# Side-chain changes in a minibinder against UreE

The target is the urease accessory protein UreE from Proteus mirabilis.

Target sequence: MKKFTQIIDQQKALELTSTEKPKLTLCLTMDERTKSRLKVALSDGQEAGLFLPRGTVLKEGDILLSEEGDVVTIEAAKEQVSTVYSDDPLLLARVCYHLGNRHVPLQIEAGWCRYFHDHVLDDMARGLGATVVVGLEKYQPEPGAYGGSSGGHHHHHDHHH

Starting binder sequence: MKLTEEQIDAIAEILRKQEHDDADIMREGMRALGVTDEEEQQAEARKIIRAVERLRREARAAQ

Co-folded model of the target and the binder:
């Protein structure tokens, strides 16, 4: 079983890439990307292990190197999420404020925000005047919001940095 | 890469007819029209949603 132990930069990955080796990817959910040790399946069906430094959080496009010299690229798995798109920065700020007040892990970007789909949260955002788009998308919440993979009601968060 | 106003309106009309605003329909529409970069797709999505909101207002006013 291959063991992936380190994140490498794009330049080193290019030096290690060969046209004779197929490009390997590893598709992981947000929760899986927070694990320091995880048994995974690569894009070619091989089993592999992640053995990363504690506190590592993997992101879309991260590149891992195995002990044997294999290279794999991380893909963020699409998960059921709600996205608010707005050109009105005040509306978007209000949506983010009320979601944050409910301890909802959020991805926040210029012109949009995203959270795990939840009908109650969607209705709240719509009540503020936002249009909420629901579907399978890649998801990467703000750092420090990795306490859960979904907006569960047990989030009485005291472990916030 | 930017979508034209006609392309934006075409995707927005399809999305407007959904009971839910479907992210997959929006993304697939953009991909079919050559917008495949995720960062560019997010920028065009804002334009598509603005068009959806406009078309819904226009439909309501015509009742």
């Amino acid at each position: 079983m291959k063991k992936f132990t380190q994140i490498i930069d794009q330049q080193k990955a290019l030096e290690l890439t060969s046209t004779e080796k197929p490009k390997l990817t590893l598709c992981l959910t947000m929760d899986e990307r927070t694990k320091s040790r995880l048994k995974v399946a690569l894009s070619d069906g091989q089993e592999a292990g992640l053995f990363l430094p504690r506190g590592t959080v993997l992101k879309e496009g991260d590149i891992l190197l195995s002990e044997e010299g294999d290279v794999v690229t991380i893909e963020a798995a699409k998960e059921q999420v709600s996205t608010v798109y707005s050109d009105d920065p005040l509306l978007l700020a209000r949506v983010c404020y009320h979601l944050g007040n409910r301890h909802v892990p959020l991805q926040i970007e210029a012109g949009w925000c995203r959270y795990f789909h939840d009908h109650v949260l969607d209705d709240m955002a719509r009540g503020l005047g936002a249009t909420v788009v629901v579907g399978l998308e890649k998801y990467q919440p703000e750092p420090g919001a990795y306490g859960g993979s979904s907006g569960g009601h047990h989030h009485h968060h005291d472990h916030h940095h | 890469m930017k979508l034209t106003e006609e392309q934006i309106d075409a995707i927005a009309e399809i999305l407007r007819k959904q009971e839910h605003d479907d992210a997959d329909i929006m993304r697939e529409g953009m991909r079919a029209l050559g917008v495949t970069d995720e960062e560019e797709q997010q920028a065009e999505a804002r334009k598509i949603i603005r068009a959806v909101e406009r078309l819904r207002r226009e439909a309501r006013a015509a009742q």

Every structure here is predicted, and every binding outcome is inferred from those structures rather than measured.

## 1. Asp24Ile

The Asp24Ile mutation is predicted to compromise affinity for the target. It replaces a carboxylate in the binder's second helix with a branched hydrocarbon, giving up side-chain hydrogen bonding. Neither the starting binder nor this variant can be placed reliably on UreE, so no particular contact explains the loss. The starting sequence remains the working design.

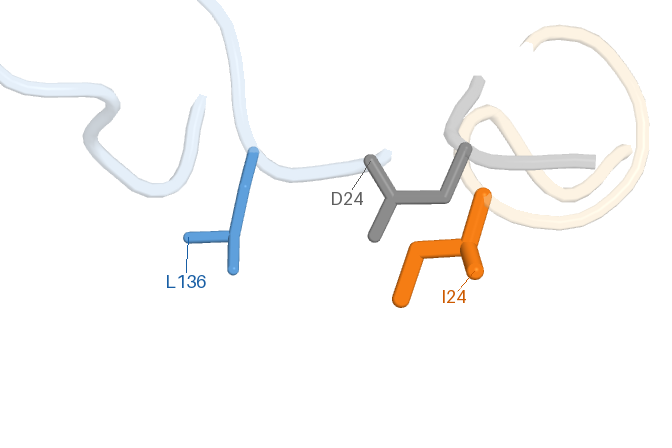
Asp24Ile near target Leu136, with the old side chain in gray, the new one in orange and the target residue in blue. The close-ups each come from a single predicted structure, whose polar contacts are dashed; the discussion ignores those that don't recur across predictions.

## 2. Arg56Tyr

Against the working design, the Arg56Tyr variant loses on predicted affinity. A flexible, positively charged side chain late in the binder's third helix becomes a neutral aromatic one. The charge or reach of arginine may matter, but the binding geometry is uncertain with either residue.

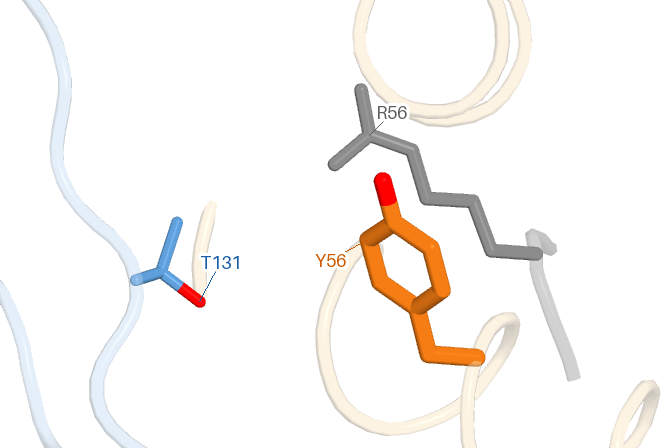
Arg56Tyr, shown with target Thr131.

## 3. Arg50Glu

Arg50Glu is modelled as a probable impairment to binding. The mutation reverses a charge in the binder's third helix, which could alter electrostatics both within the helix and toward UreE. Neither model offers dependable contacts to distinguish these possibilities.

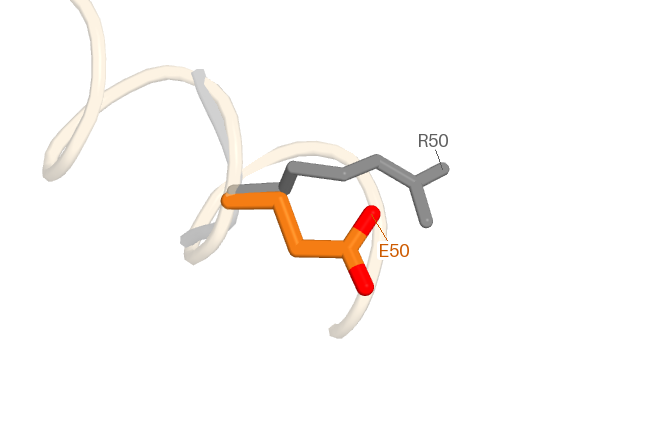
Arg50Glu, with the old binder superimposed on the new pose and no target residue close enough to draw.

## 4. Glu53Ile

With the working design as the baseline, Glu53Ile lowers expected affinity. Isoleucine removes a negative charge from the binder's third helix and adds hydrophobic bulk near the backbone. A polar group may be preferable here, although neither complex is defined well enough to identify a partner for it.

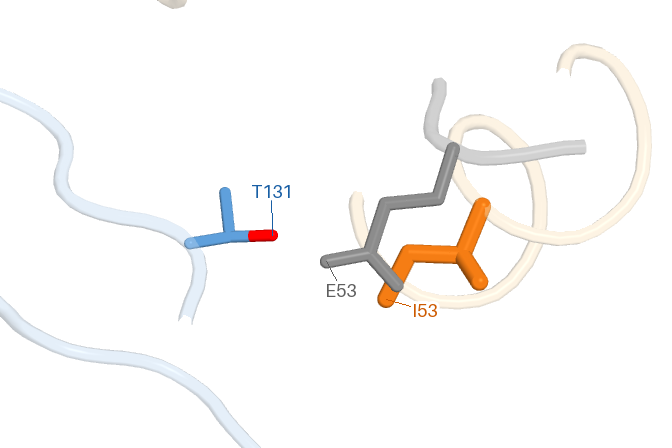
Glu53Ile, shown with target Thr131.

## 5. Arg27Asn

Weaker binding is computed for Arg27Asn. Asparagine keeps this site in the binder's second helix polar, but it is much shorter than arginine and cannot form a salt bridge. Docking is uncertain before and after, leaving the cause unresolved.

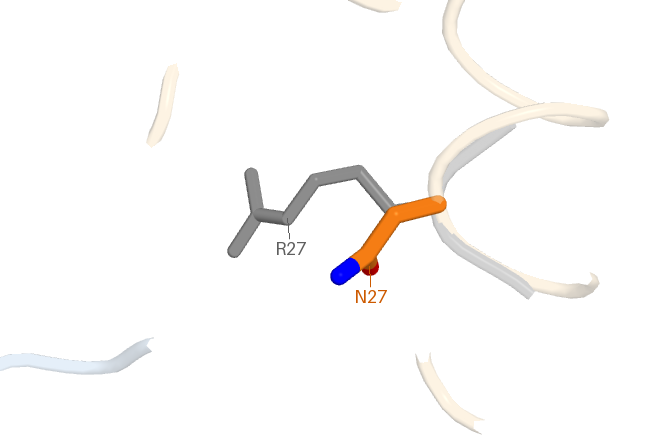
Arg27Asn, with the old binder overlaid on the new pose and no target residue within drawing range.

## 6. Glu53Ser

Glu53Ser, in the binder's third helix, weakens predicted binding. There are again no trustworthy contacts to compare. Since small, polar serine and hydrophobic isoleucine both fall short of glutamate, polarity alone seems insufficient, and the position may depend on glutamate's length, charge or greater tendency to form a helix.

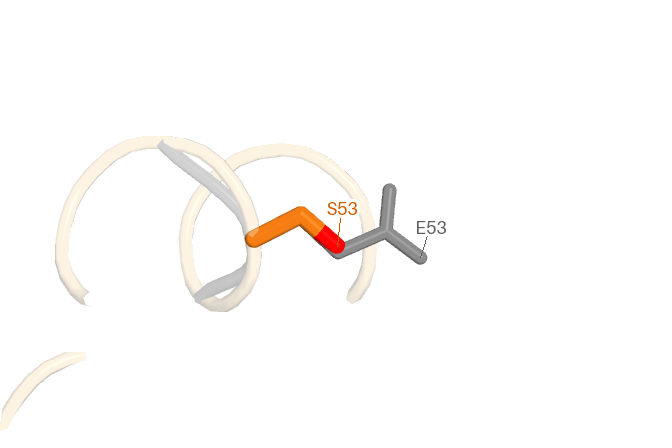
Glu53Ser, with the old binder aligned to the new pose and no target residue near enough to show.

## 7. Gln42Leu

The Gln42Leu mutation is expected to reduce affinity for UreE. Leucine generally suits a helical site such as this one in the binder's third helix, but it lacks the amide with which glutamine donates and accepts hydrogen bonds. That loss is a plausible cause, though neither binder has a reliable placement to confirm it.

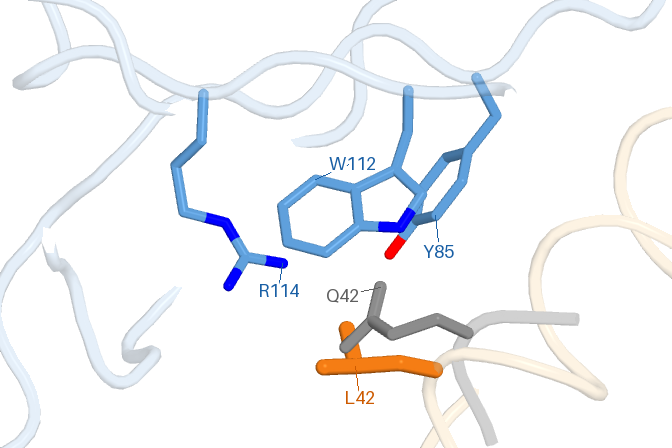
Gln42Leu, shown with target Tyr85, Trp112 and Arg114.

## 8. Met26Val

The Met26Val variant trails the working design in modelled affinity. In the binder's second helix, long, adaptable methionine gives way to shorter, beta-branched valine. Poorer packing or a less stable helix could follow, but the interface remains too uncertain to supply an explanation.

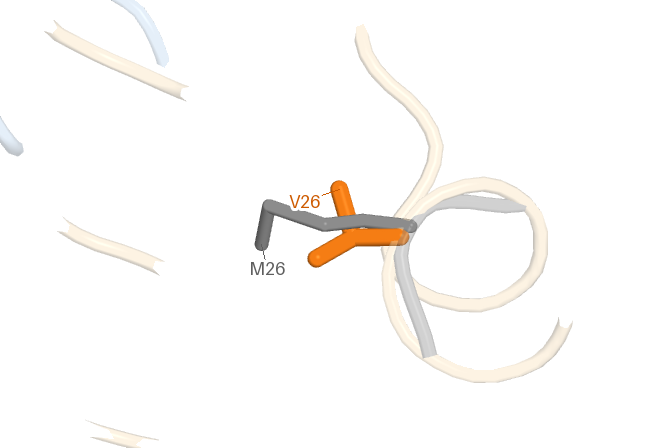
Met26Val, with the old binder superimposed on the new pose and no target residue close enough to include.

## 9. Glu38Leu

For Glu38Leu, the prediction is a probable loss of affinity. The mutation removes a carboxylate near the start of the binder's third helix, where negative charge often stabilizes a helix and could also attract a basic target residue. Neither model establishes such a pairing.

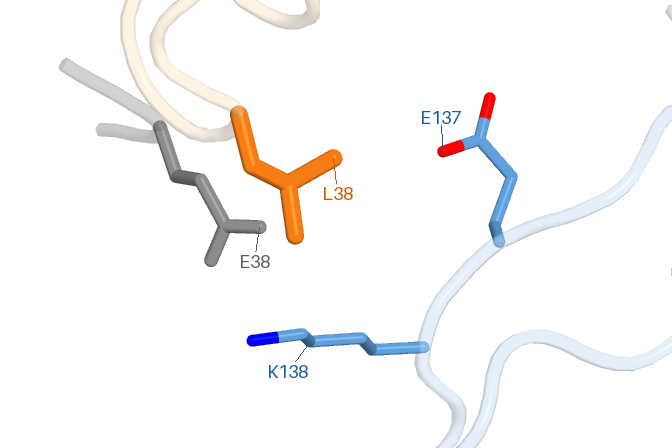
Glu38Leu, shown with target Glu137 and Lys138.

## 10. Gln42Arg

Relative to the working design, Gln42Arg lowers predicted affinity. Unlike leucine, arginine can donate hydrogen bonds from this third-helix position, but it also adds length and positive charge. With no dependable contacts available, the tentative inference is that a neutral amide fits better than either replacement.

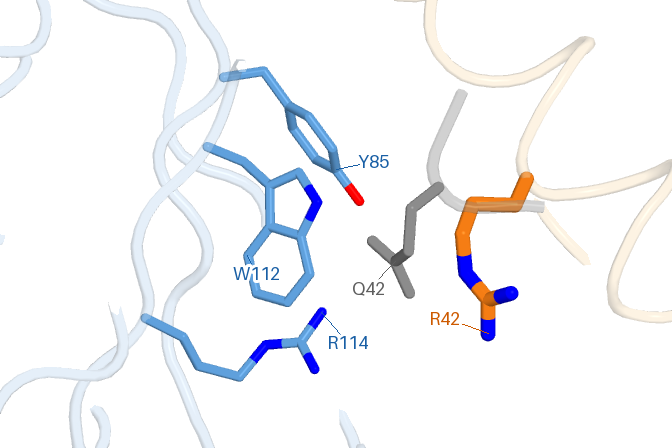
Gln42Arg, shown with target Tyr85, Trp112 and Arg114.

## 11. Arg50Lys

The computed result for Arg50Lys is weaker binding. Lysine preserves the positive charge in the binder's third helix while exchanging a flat guanidinium group for an amine. As glutamate also loses here, arginine's shape or hydrogen bonding may matter beyond its charge, although the uncertain docking cannot show how.

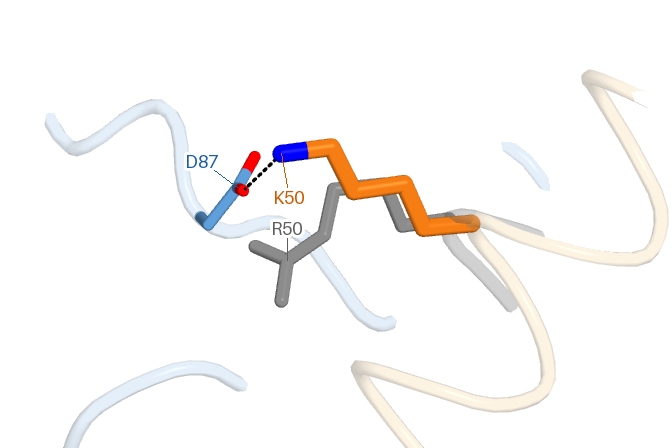
Arg50Lys, shown with target Asp87.

## 12. Gln42Trp

Gln42Trp, a bulky substitution in the binder's third helix, is predicted to weaken binding. Its contacts cannot be assigned with confidence. Aliphatic, cationic and aromatic replacements all fare worse than glutamine, suggesting a preference for its combination of moderate size and neutral polarity. The working design is still the starting sequence.

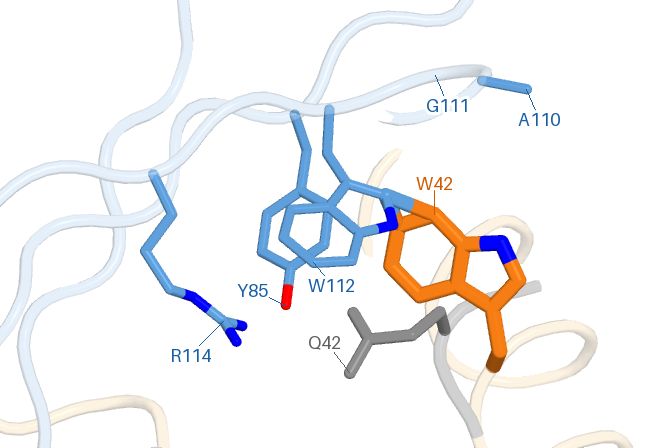
Gln42Trp, shown with target residues including Tyr85, Trp112 and Arg114.

## 13. Asp21Pro

The Asp21Pro mutation greatly boosts predicted affinity. With aspartate in this loop ahead of the second helix, the binder has no reliable placement. With proline it adopts a defined one, in which Pro21 rests against target Thr131 and forms a backbone hydrogen bond with target Val134.

Proline has no backbone NH, so it takes part through its carbonyl. Its ring restricts backbone rotation and may hold the loop in a shape suited to this UreE strand, while also providing a compact nonpolar surface. Asp21Pro enters the working design.

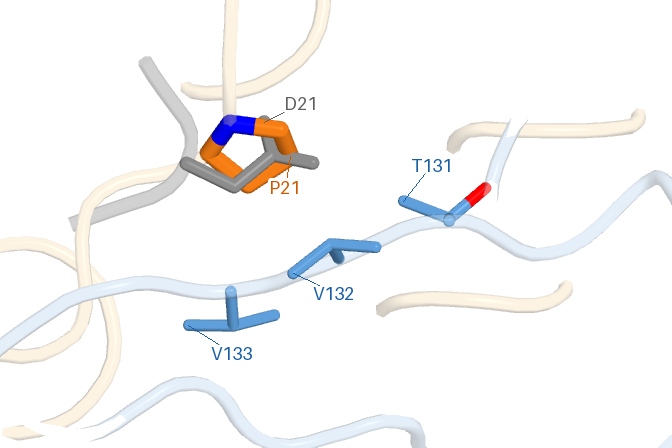
Asp21Pro, shown with target Thr131, Val132 and Val133.

## 14. Ala23Arg

Against the new working design, the Ala23Arg variant loses heavily on predicted affinity. Ala23, in the binder's second helix, makes a backbone hydrogen bond with target Val134 and lies against target Gly135. With arginine, the binder no longer docks convincingly. The two backbones probably approach too closely to accommodate a long, charged side chain, and the mutation is not retained.

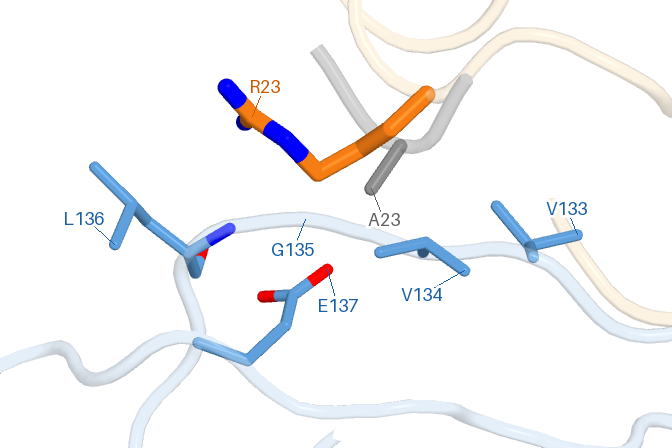
Ala23Arg, shown with the target segment from Val133 to Glu137.

## 15. Pro21Tyr

Pro21Tyr is modelled as a probable, and large, impairment to binding. The binder's loop proline contacts target Thr131 and hydrogen-bonds to Val134, whereas tyrosine leaves the whole complex uncertain. Both aspartate and tyrosine lack proline's backbone constraint, which supports the inference that loop shape matters more than simply removing a charge. Pro21 stays.

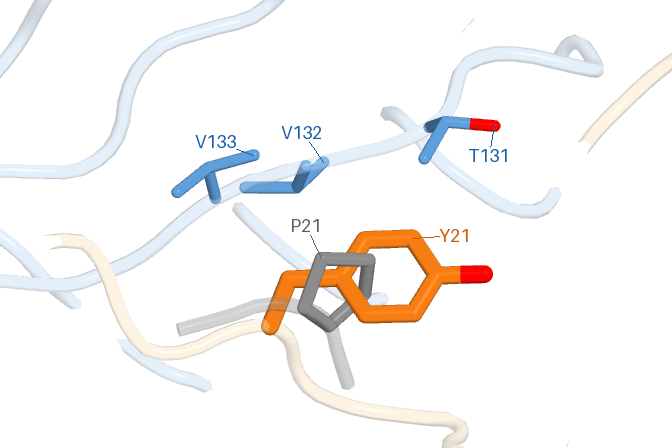
Pro21Tyr, shown with target Thr131, Val132 and Val133.

## 16. Arg46Pro

With the working design as the baseline, Arg46Pro raises predicted affinity substantially. Arg46, in the binder's third helix, lies against target Tyr85 and Gly111 and forms a salt bridge with Asp87. Proline keeps only the Tyr85 contact. Elsewhere, binder Pro21 loses its packing against target Thr131, binder Met26 loses contact with target Tyr85 and Val133, and binder Arg27 comes near the similarly charged target Arg114.

These changes do not explain the gain. Proline usually disrupts or bends a helix, and a local change in shape might improve the overall fit, but that is conjecture. Arg46Pro joins Asp21Pro in the working design.

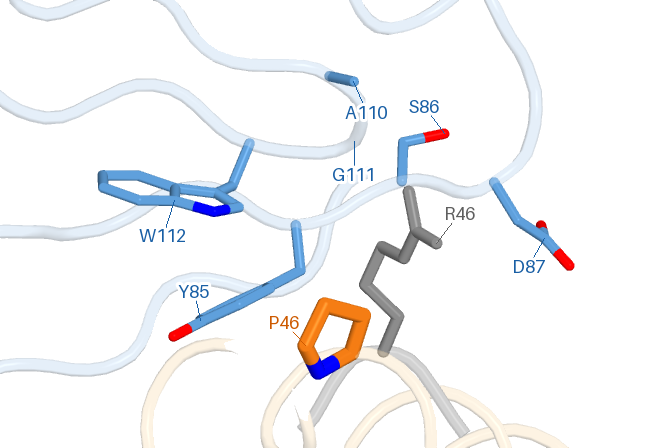
Arg46Pro, shown with target residues including Tyr85, Asp87 and Gly111.

## 17. Ala23Gly

Tighter binding is computed for Ala23Gly. Glycine preserves the backbone hydrogen bond from the binder's second helix to target Val134 but gives up alanine's contact with Gly135. Neighboring binder Asp24 now settles against Gly135 and hydrogen-bonds to the backbone of target Leu136. In exchange, binder Pro21 loses its hydrogen bond to Val134, and binder Glu53 no longer packs against target Thr131.

Removing the methyl group may let the helix seat differently along the strand. The order of glycine, alanine and arginine is consistent with a site that has very little room. Ala23Gly is kept.

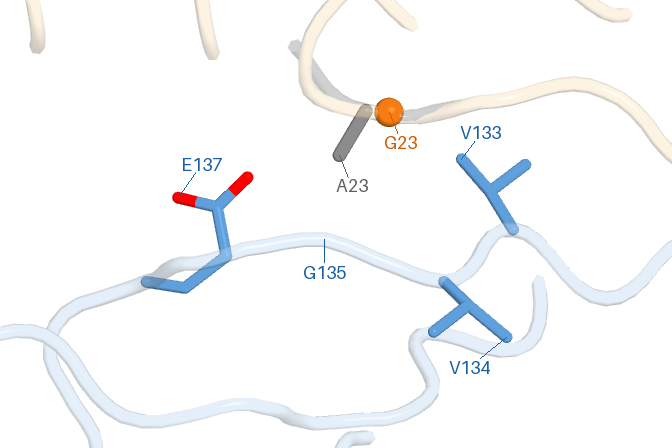
Ala23Gly, shown with target Val133, Val134, Gly135 and Glu137.

## What the predictions favor against UreE

The best design is Asp21Pro/Ala23Gly/Arg46Pro, which has a confidently modelled interface and far better predicted binding than the starting sequence.

Final binder sequence: MKLTEEQIDAIAEILRKQEHPDGDIMREGMRALGVTDEEEQQAEAPKIIRAVERLRREARAAQ

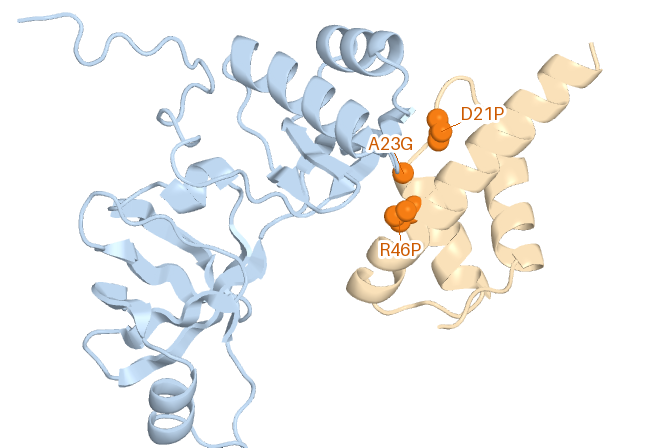
The final complex, with the target in pale blue, the binder in pale orange and side chains that differ from the start as orange spheres.

The site consists mostly of UreE strands, and the predictions favor a close backbone fit along them. This calls for proline at binder position 21, which touches target Thr131 in the final model, and glycine at 23, which hydrogen-bonds to target Val134. Compact nonpolar side chains on the third helix, Ala45, Pro46 and Ile49, cover target Tyr85, with Ile49 also reaching Thr131 and Val133.

Around these contacts, the models favor matched polar groups. Binder Gln42 hydrogen-bonds to target Tyr85 and Arg114 and rests against Trp112. Binder His20, Asp24 and Glu53 hydrogen-bond to target Arg126, the Leu136 backbone and Thr131, respectively. Salt bridges join binder Glu38 to target Lys78 and binder Arg27 to target Glu137, despite the nearby Arg114.

The predictions argue most strongly against bulk at binder position 23 and loss of proline at 21. They also disfavor the replacements tried for Asp24, Arg27, Glu38, Gln42 and Glu53, although those comparisons come from uncertain complexes. The same caution applies to Met26, Arg50 and Arg56, which are preferred to their tested alternatives without any final interface contact to explain why.